The target was a bacterial beta/gamma crystallin 'Greek key' domain-containing protein, or possibly one domain of it.

Its sequence: MKSKTTAFAIGAALALGIGANANAGTHTMFPVTINDPAMFADGDVSFVHNTPDVVQILYCESQGTSARCVARNLGLLVRSCSTANPAHLAAIHSIGTDSYVRFSWNAAGQCTLVIVRNGSLTVPKA

The binding site was a stretch of strands and adjoining loops, where hydrophobic side chains lay among arginines and serines. Facing it was a helical minibinder of 72 residues.

The starting sequence: DRSYLKRAKVEPTNQNDVDASVDILPWVMERDPEVFRVFLKKLVAYLEKSDNAAFRAQAAELRAKYPAALAQ

Here is the predicted structure of the unmutated complex.
Amino acid sequence: MKSKTTAFAIGAALALGIGANANAGTHTMFPVTINDPAMFADGDVSFVHNTPDVVQILYCESQGTSARCVARNLGLLVRSCSTANPAHLAAIHSIGTDSYVRFSWNAAGQCTLVIVRNGSLTVPKA
Amino acid sequence: DRSYLKRAKVEPTNQNDVDASVDILPWVMERDPEVFRVFLKKLVAYLEKSDNAAFRAQAAELRAKYPAALAQ
């Protein structure tokens, strides 16, 4: 009884666990989103790079003490912001190939928020 | 199927958006000439109609820089 129950539980756990864990953790796959009413754009850099459309663009470019973030969605809409705020620059300088990037703008085109997320959630599955 | 190009809206809202749109043009041209031509034509058409003289001047600069792409 005990050994057959243990063998069954182990076999079932291995089958379900291996299948469930074969993909190791989750990750996000955000394309470029531009939300004009809320005045922000975001996306996962790695996912945007790998979209089949070859149209979407998401980046921030730093010149050390100033920077610009740019997004283009599948509809060719372009939104951007510029900043010289040290807190925004620190976030921008942390952007890597697997980062989530979000930026917000005001009517003058200045950045009001820059969010960079680096972690397991944004790493593509192999 | 590139039907999304037909419905594309190239409508920068401020000078920063215009400058960003111009800055990406060489990359777009290298990656996909059809997207480049559609994007450029719509950008120039928008800028030329603007009440903003700087936008109209940028449209003229783009026509001078990319005459073959805009001739079609």
């Amino acid at each position: 009884m005990k050994s057959k129950t243990t063998a069954f539980a182990i076999g079932a756990a291995l089958a379900l666990g291996i299948g469930a864990n074969a993909n190791a953790g989750t990750h996000t796959m955000f394309p470029v989103t531009i939300n004009d009413p809320a005045m922000f754009a975001d996306g996962d850099v790695s996912f945007v790079h790998n979209t089949p459309d070859v149209v979407q663009i998401l980046y921030c470019e730093s010149q050390g003490t100033s920077a610009r973030c740019v997004a283009r969605n599948l509809g060719l809409l372009v939104r951007s912001c510029s900043t010289a705020n040290p807190a925004h620059l620190a976030a921008i300088h942390s952007i890597g190939t697997d980062s989530y990037v979000r930026f917000s703008w005001n009517a003058a085109g200045q950045c009001t928020l820059v969010i960079v997320r680096n972690g397991s959630l944004t790493v593509p599955k192999a | 199927d590139r039907s999304y190009l037909k419905r594309a809206k190239v409508e920068p809202t401020n000078q920063n958006d215009v400058d960003a749109s111009v800055d990406i043009l060489p990359w777009v041209m290298e990656r996909d000439p059809e997207v480049f031509r559609v994007f450029l034509k719509k950008l120039v058409a928008y800028l030329e109609k603007s009440d903003n003289a700087a936008f109209r001047a940028q449209a003229a600069e783009l026509r001078a820089k990319y005459p073959a792409a805009l001739a079609q």

The binder's second helix lay across the strands, reaching from target Ser80 and Ser82 to Ile57 and Tyr59. Its first and third helices and a connecting loop met the region around target Val55 and Leu76. Every structure and binding outcome here was predicted, and none was measured. Each variant was made from the best design so far, the incumbent, and compared with it.

## Variant 1: Pro12Glu

Pro12Glu, in the loop after the binder's first helix, gave a predicted loss. Proline had only grazed target Arg79, and glutamate merely brushed Val78 and Arg79, forming no salt bridge. The contacts explained little, though proline's rigidity may have helped shape the loop.

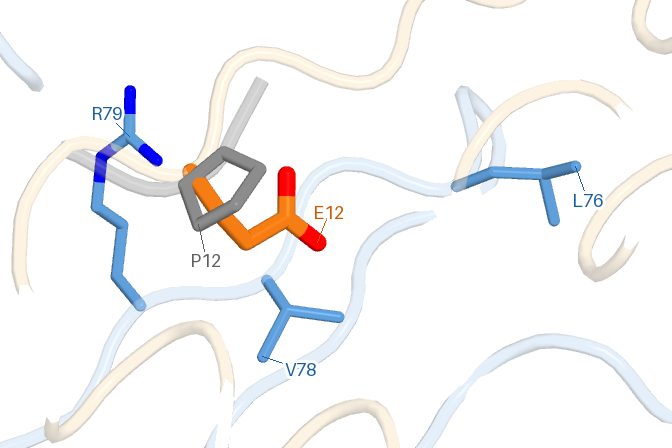
Pro12Glu, with the old side chain in gray, the new one in orange, and target Leu76, Val78 and Arg79 in blue. Dashes in these pictures mark polar contacts in a single prediction; a bond that most other predictions lack is treated as absent in the text.

## Variant 2: Lys9Tyr

In the same loop, Lys9Tyr made a poorer predicted binder. The main-chain hydrogen bond to target Gly75 survived, and the ring added contact with target Leu77. So an extra contact did not guarantee improvement; perhaps the bulky ring carried a cost that the contacts did not reveal.

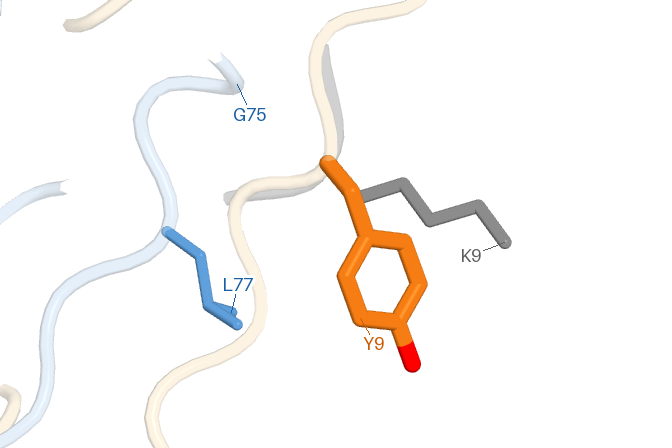
Lys9Tyr beside target Gly75 and Leu77.

## Variant 3: Ala8Thr

Next door, Ala8Thr was predicted to be deleterious. Alanine had rested against target Leu76, while threonine touched both Leu76 and Gly75. A branched, partly polar side chain may have suited this close approach to a leucine less well than a simple methyl group.

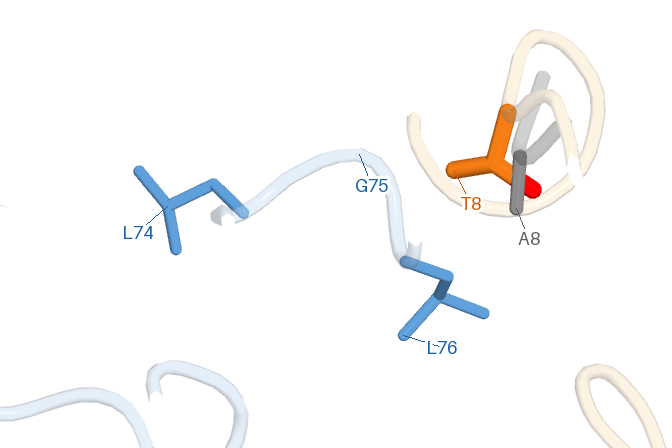
Ala8Thr with target Leu74, Gly75 and Leu76.

## Variant 4: Asp17Leu

Asp17Leu, in the second helix, brought a large predicted loss. Aspartate had lain against target Arg79, formed a salt bridge with it, and hydrogen-bonded to both the backbone and side chain of target Ser80. Leucine, similar in size, offered neither charge nor side-chain hydrogen bonds, which probably explained why the binder could no longer be placed reliably.

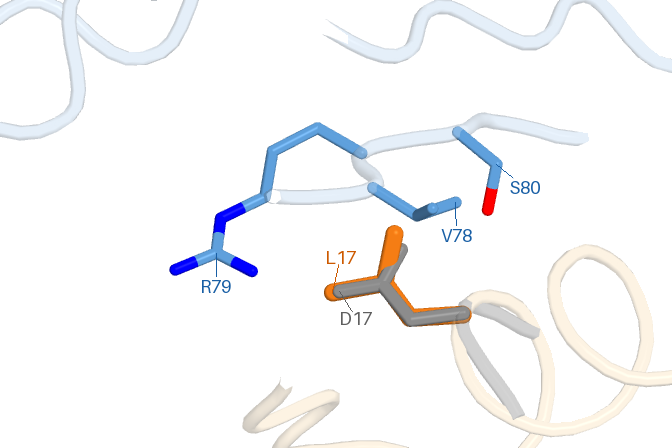
Asp17Leu laid onto the earlier design's pose, near target Val78, Arg79 and Ser80.

## Variant 5: Lys9Ala

Back in the loop, Lys9Ala was predicted to be neutral, and the incumbent stayed. The hydrogen bond to target Gly75 joined backbone to backbone, so alanine made it just as lysine had. The long, charged side chain appeared dispensable, although tyrosine had shown that not every replacement was tolerated.

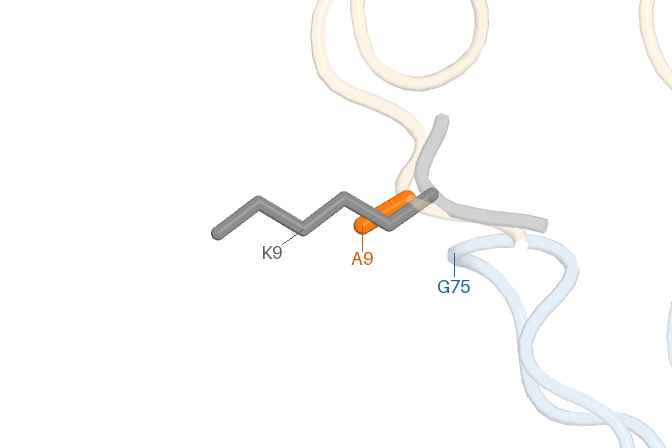
Lys9Ala opposite target Gly75.

## Variant 6: Asp17Gly

With Asp17Gly, the design became a far poorer predicted binder, and no dependable arrangement of the complex emerged. Glycine left no side chain to engage target Arg79 or Ser80, and may also have loosened the helix. What it shared with leucine was the missing polar group.

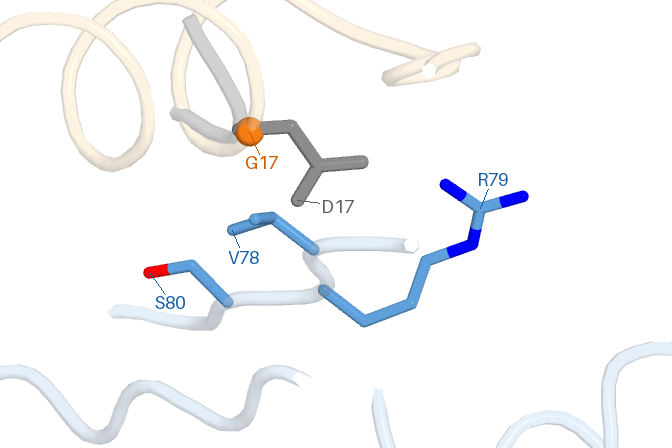
Asp17Gly with target Val78, Arg79 and Ser80.

## Variant 7: Ile24Asn

Further along the second helix, Ile24Asn produced a predicted loss. Isoleucine had nestled against target Ile57, Tyr59 and Arg72. Asparagine exchanged that packing for a hydrogen bond to Tyr59, apparently too little compensation for uncovering a largely hydrophobic patch.

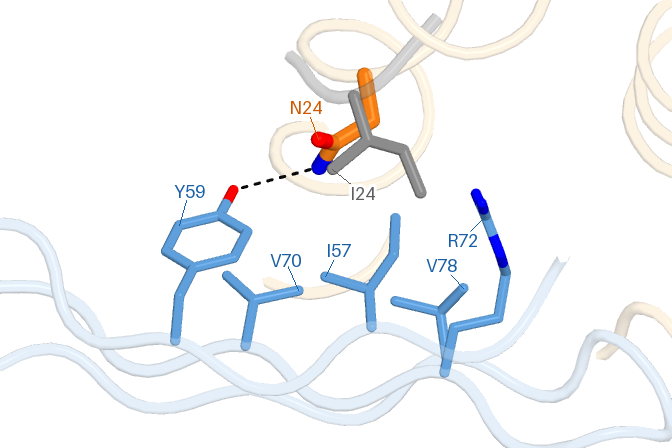
Ile24Asn among target Ile57, Tyr59, Val70, Arg72 and Val78.

## Variant 8: Asp17Ser

Asp17Ser was predicted to be deleterious, though less severely than leucine or glycine. Serine kept a hydrogen bond to the backbone of target Ser80 but lost the other bonds to it and the hold on Arg79. Binder Asn16 also traded its main-chain bond to Ser80 for packing. A small hydroxyl, it seemed, could do only part of the carboxylate's job.

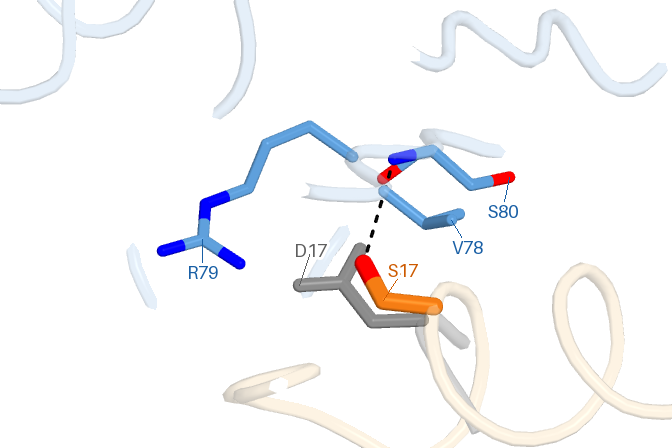
Asp17Ser facing target Val78, Arg79 and Ser80.

## Variant 9: Asp19Ser

Asp19Ser, also in the second helix, left predicted binding essentially unchanged and was not kept. Aspartate had scarcely reached target Arg68, whereas serine hydrogen-bonded to it. The same chemical swap that hurt at position 17 was thus tolerated here, plausibly because this aspartate had no salt bridge to lose.

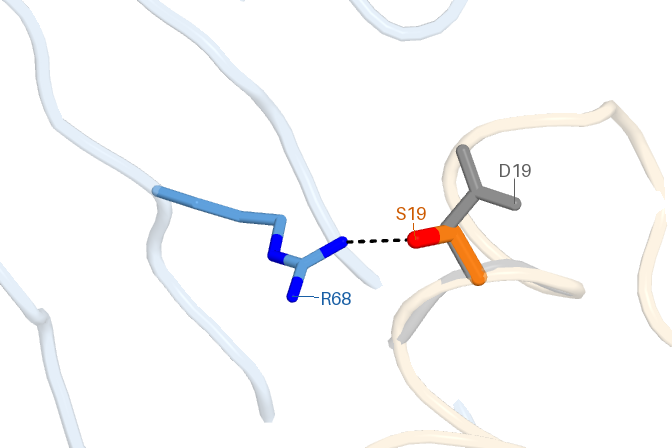
Asp19Ser near target Arg68.

## Variant 10: Asn16Pro

Near the start of that helix, Asn16Pro yielded a poorer predicted binder. Asparagine had hydrogen-bonded to target Ser80 and Ser82 and leaned on Cys81. Proline retained only the main-chain bond to Ser80, and binder Ile24 lost contact with target Tyr59. Reduced contact with the strands, or proline's constraint on the backbone, could have been responsible.

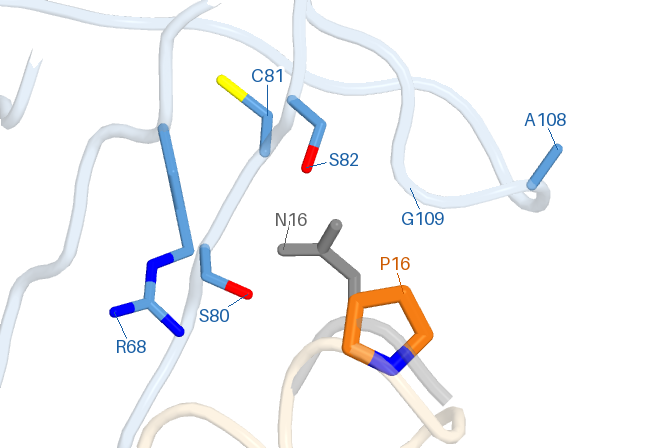
Asn16Pro with target Arg68, Ser80, Cys81 and Ser82.

## Variant 11: Arg2Lys

At the binder's amino terminus, Arg2Lys was predicted to be neutral, so the starting design remained the incumbent. Arginine had only skimmed target Asp53, and lysine made no lasting contact. Exchanging positive side chains at the fringe seemed to matter little.

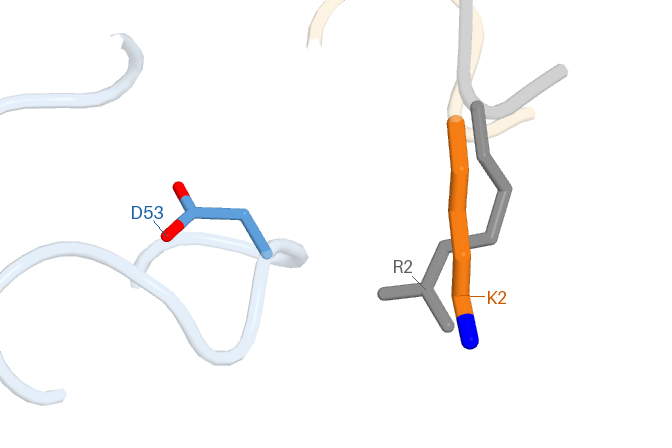
Arg2Lys near target Asp53.

## Variant 12: Thr13Ala

Thr13Ala, in the loop before the second helix, gave a predicted gain and became the incumbent. Both residues made only glancing contact with target Arg79, so the contacts did not explain the result. Alanine may have better suited the loop's bound shape, but that was conjecture.

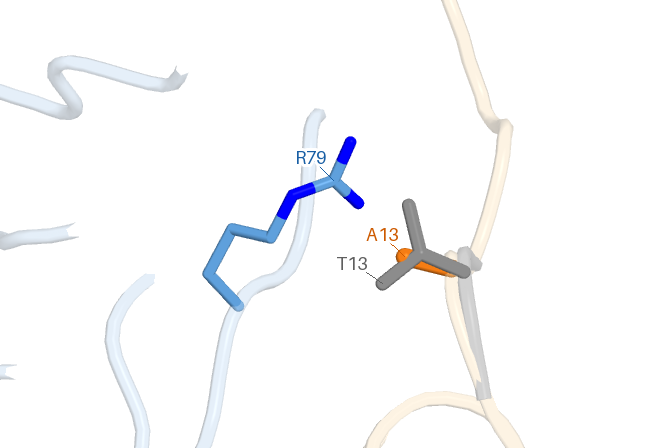
Thr13Ala beside target Arg79.

## Variant 13: Ala53Pro

Adding Ala53Pro to the design carrying Ala13 made no appreciable difference to predicted binding, and it was set aside. In the fourth helix, neither residue had a stable contact with the target. Any disturbance of that helix by proline apparently mattered little to the interface.

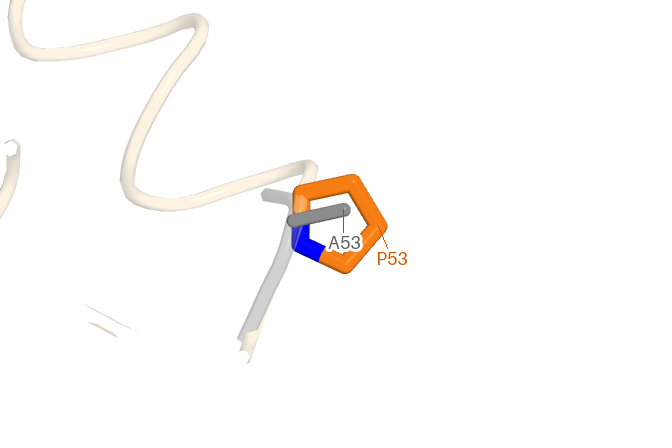
Ala53Pro, with no target residue close enough to be drawn.

## Variant 14: Phe39Leu

In the third helix, Phe39Leu was predicted to be strongly deleterious. The phenyl ring had pressed against target Arg72, Leu76 and Val78; with leucine, the binder's placement became uncertain. Hydrophobicity alone seemed insufficient. A broad, flat ring probably spanned the arginine and its aliphatic neighbours in a way the smaller, branched leucine could not.

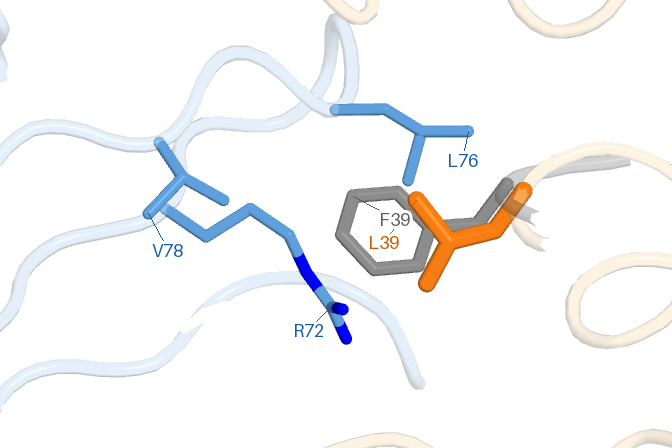
Phe39Leu against target Arg72, Leu76 and Val78.

## Variant 15: Val35Gln

One turn earlier in that helix, Val35Gln made a better predicted binder. Valine had contacted target Val55 alone. Glutamine preserved that contact, reached Leu76, and hydrogen-bonded to target Arg72 and the backbone of Val54. Elsewhere, binder Trp27 gained packing against target Val54, while binder Ile24 lost its contact with Arg72.

Glutamine plausibly suited this mixed surface because its methylene groups could pack while its amide reached polar partners. The substitution was carried forward alongside Thr13Ala.

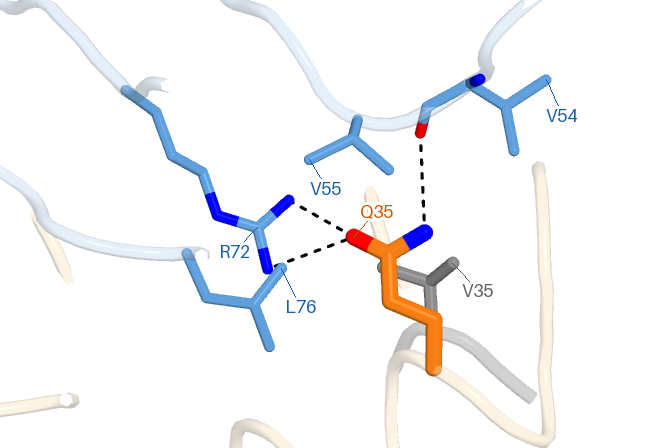
Val35Gln among target Val54, Val55, Arg72 and Leu76.

## Variant 16: Asp17Pro

On this new incumbent, Asp17Pro caused a large predicted loss, leaving no trustworthy model of the complex. Proline removed the carboxylate that had engaged target Arg79 and Ser80, along with the backbone amide hydrogen available for bonding to Ser80. Of the replacements tried here, only serine had kept a polar side chain, and it had suffered least.

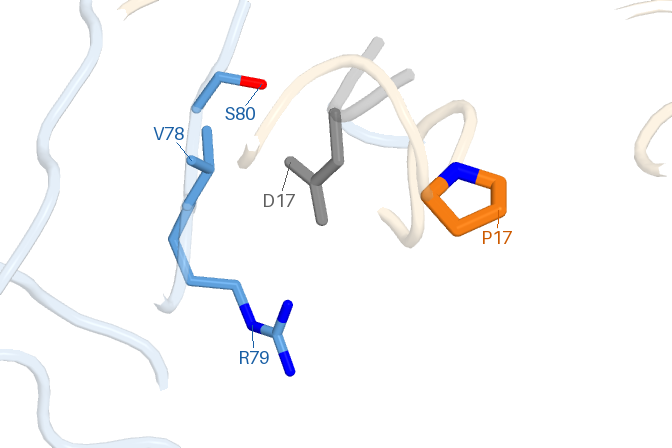
Asp17Pro laid onto the earlier design's pose, beside target Val78, Arg79 and Ser80.

## Variant 17: Asn16Thr

Asn16Thr was predicted to be neutral and was not adopted. Threonine gave up the side-chain hydrogen bonds to target Ser80 and Ser82, kept the main-chain bond to Ser80, and sat against Arg68, Ser80 and Cys81. Packing, which proline had not supplied, may have made up for the missing bonds.

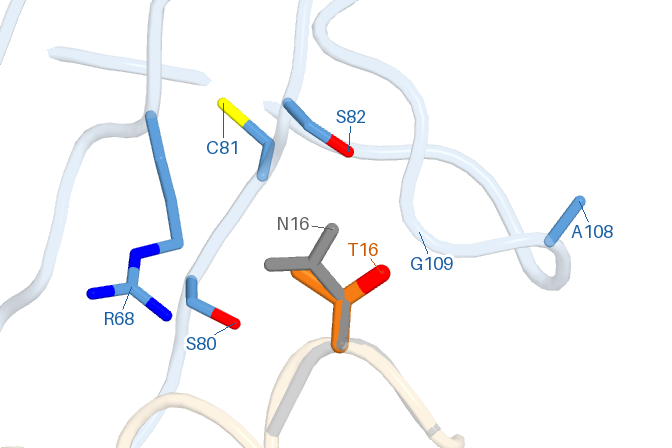
Asn16Thr alongside target Arg68, Ser80, Cys81 and Ser82.

## Variant 18: Arg31Asp

Arg31Asp reversed a charge at the end of the second helix and left predicted binding about level, so the incumbent stood. Either residue only brushed target Val54. Binder Trp27 exchanged target Val54 and Ile57 for Tyr59, and binder Gln35 lost its packing against Val55, suggesting some freedom in how this edge settled.

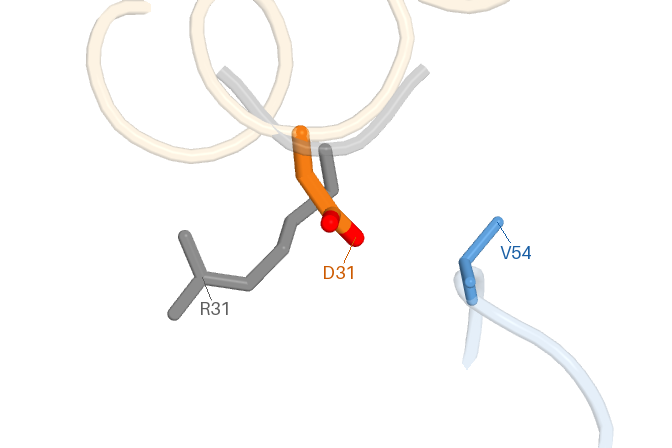
Arg31Asp near target Val54.

## The best design and its lessons

The best design overall carried Thr13Ala and Val35Gln. It was a far better predicted binder than the start, with a confidently modelled interface.

Its sequence: DRSYLKRAKVEPANQNDVDASVDILPWVMERDPEQFRVFLKKLVAYLEKSDNAAFRAQAAELRAKYPAALAQ

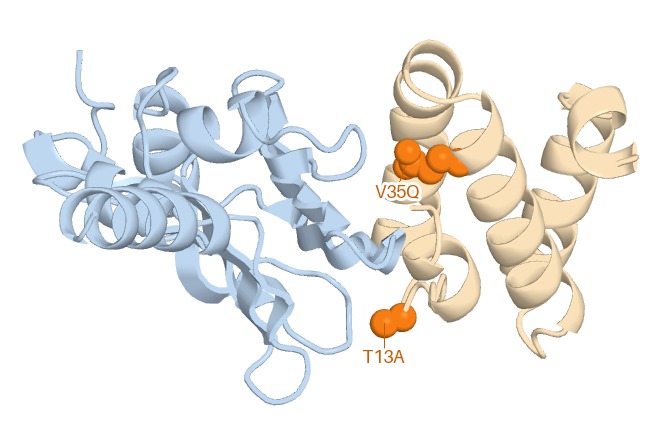
The whole final complex, with the target in pale blue, the binder in pale orange, and the side chains that differ from the start as orange spheres.

So what did this target want? Above all, the predictions favored aspartate at binder position 17, pairing with target Arg79 and Ser80, and phenylalanine at 39, covering target Arg72, Leu76 and Val78. They preferred hydrophobic isoleucine at 24, against target Ile57, and glutamine at 35, able both to pack and to hydrogen-bond. Position 16 accepted asparagine or threonine. In the binder's loop, they favored small alanines at 8 and 13 and proline at 12, while position 9 appeared to work through its backbone.

The final model also had binder Asp23 in a salt bridge with target Arg68, Asn14 bonded to the backbone of target Ala107, and binder Tyr4, Trp27 and Asp32 packed around target Val54 and Val55, but none of these was tested by substitution.

The predictions argued against threonine at 8, tyrosine at 9, glutamate at 12, proline at 16 and polar asparagine at 24, and most strongly against giving up the carboxylate at 17 or the aromatic ring at 39.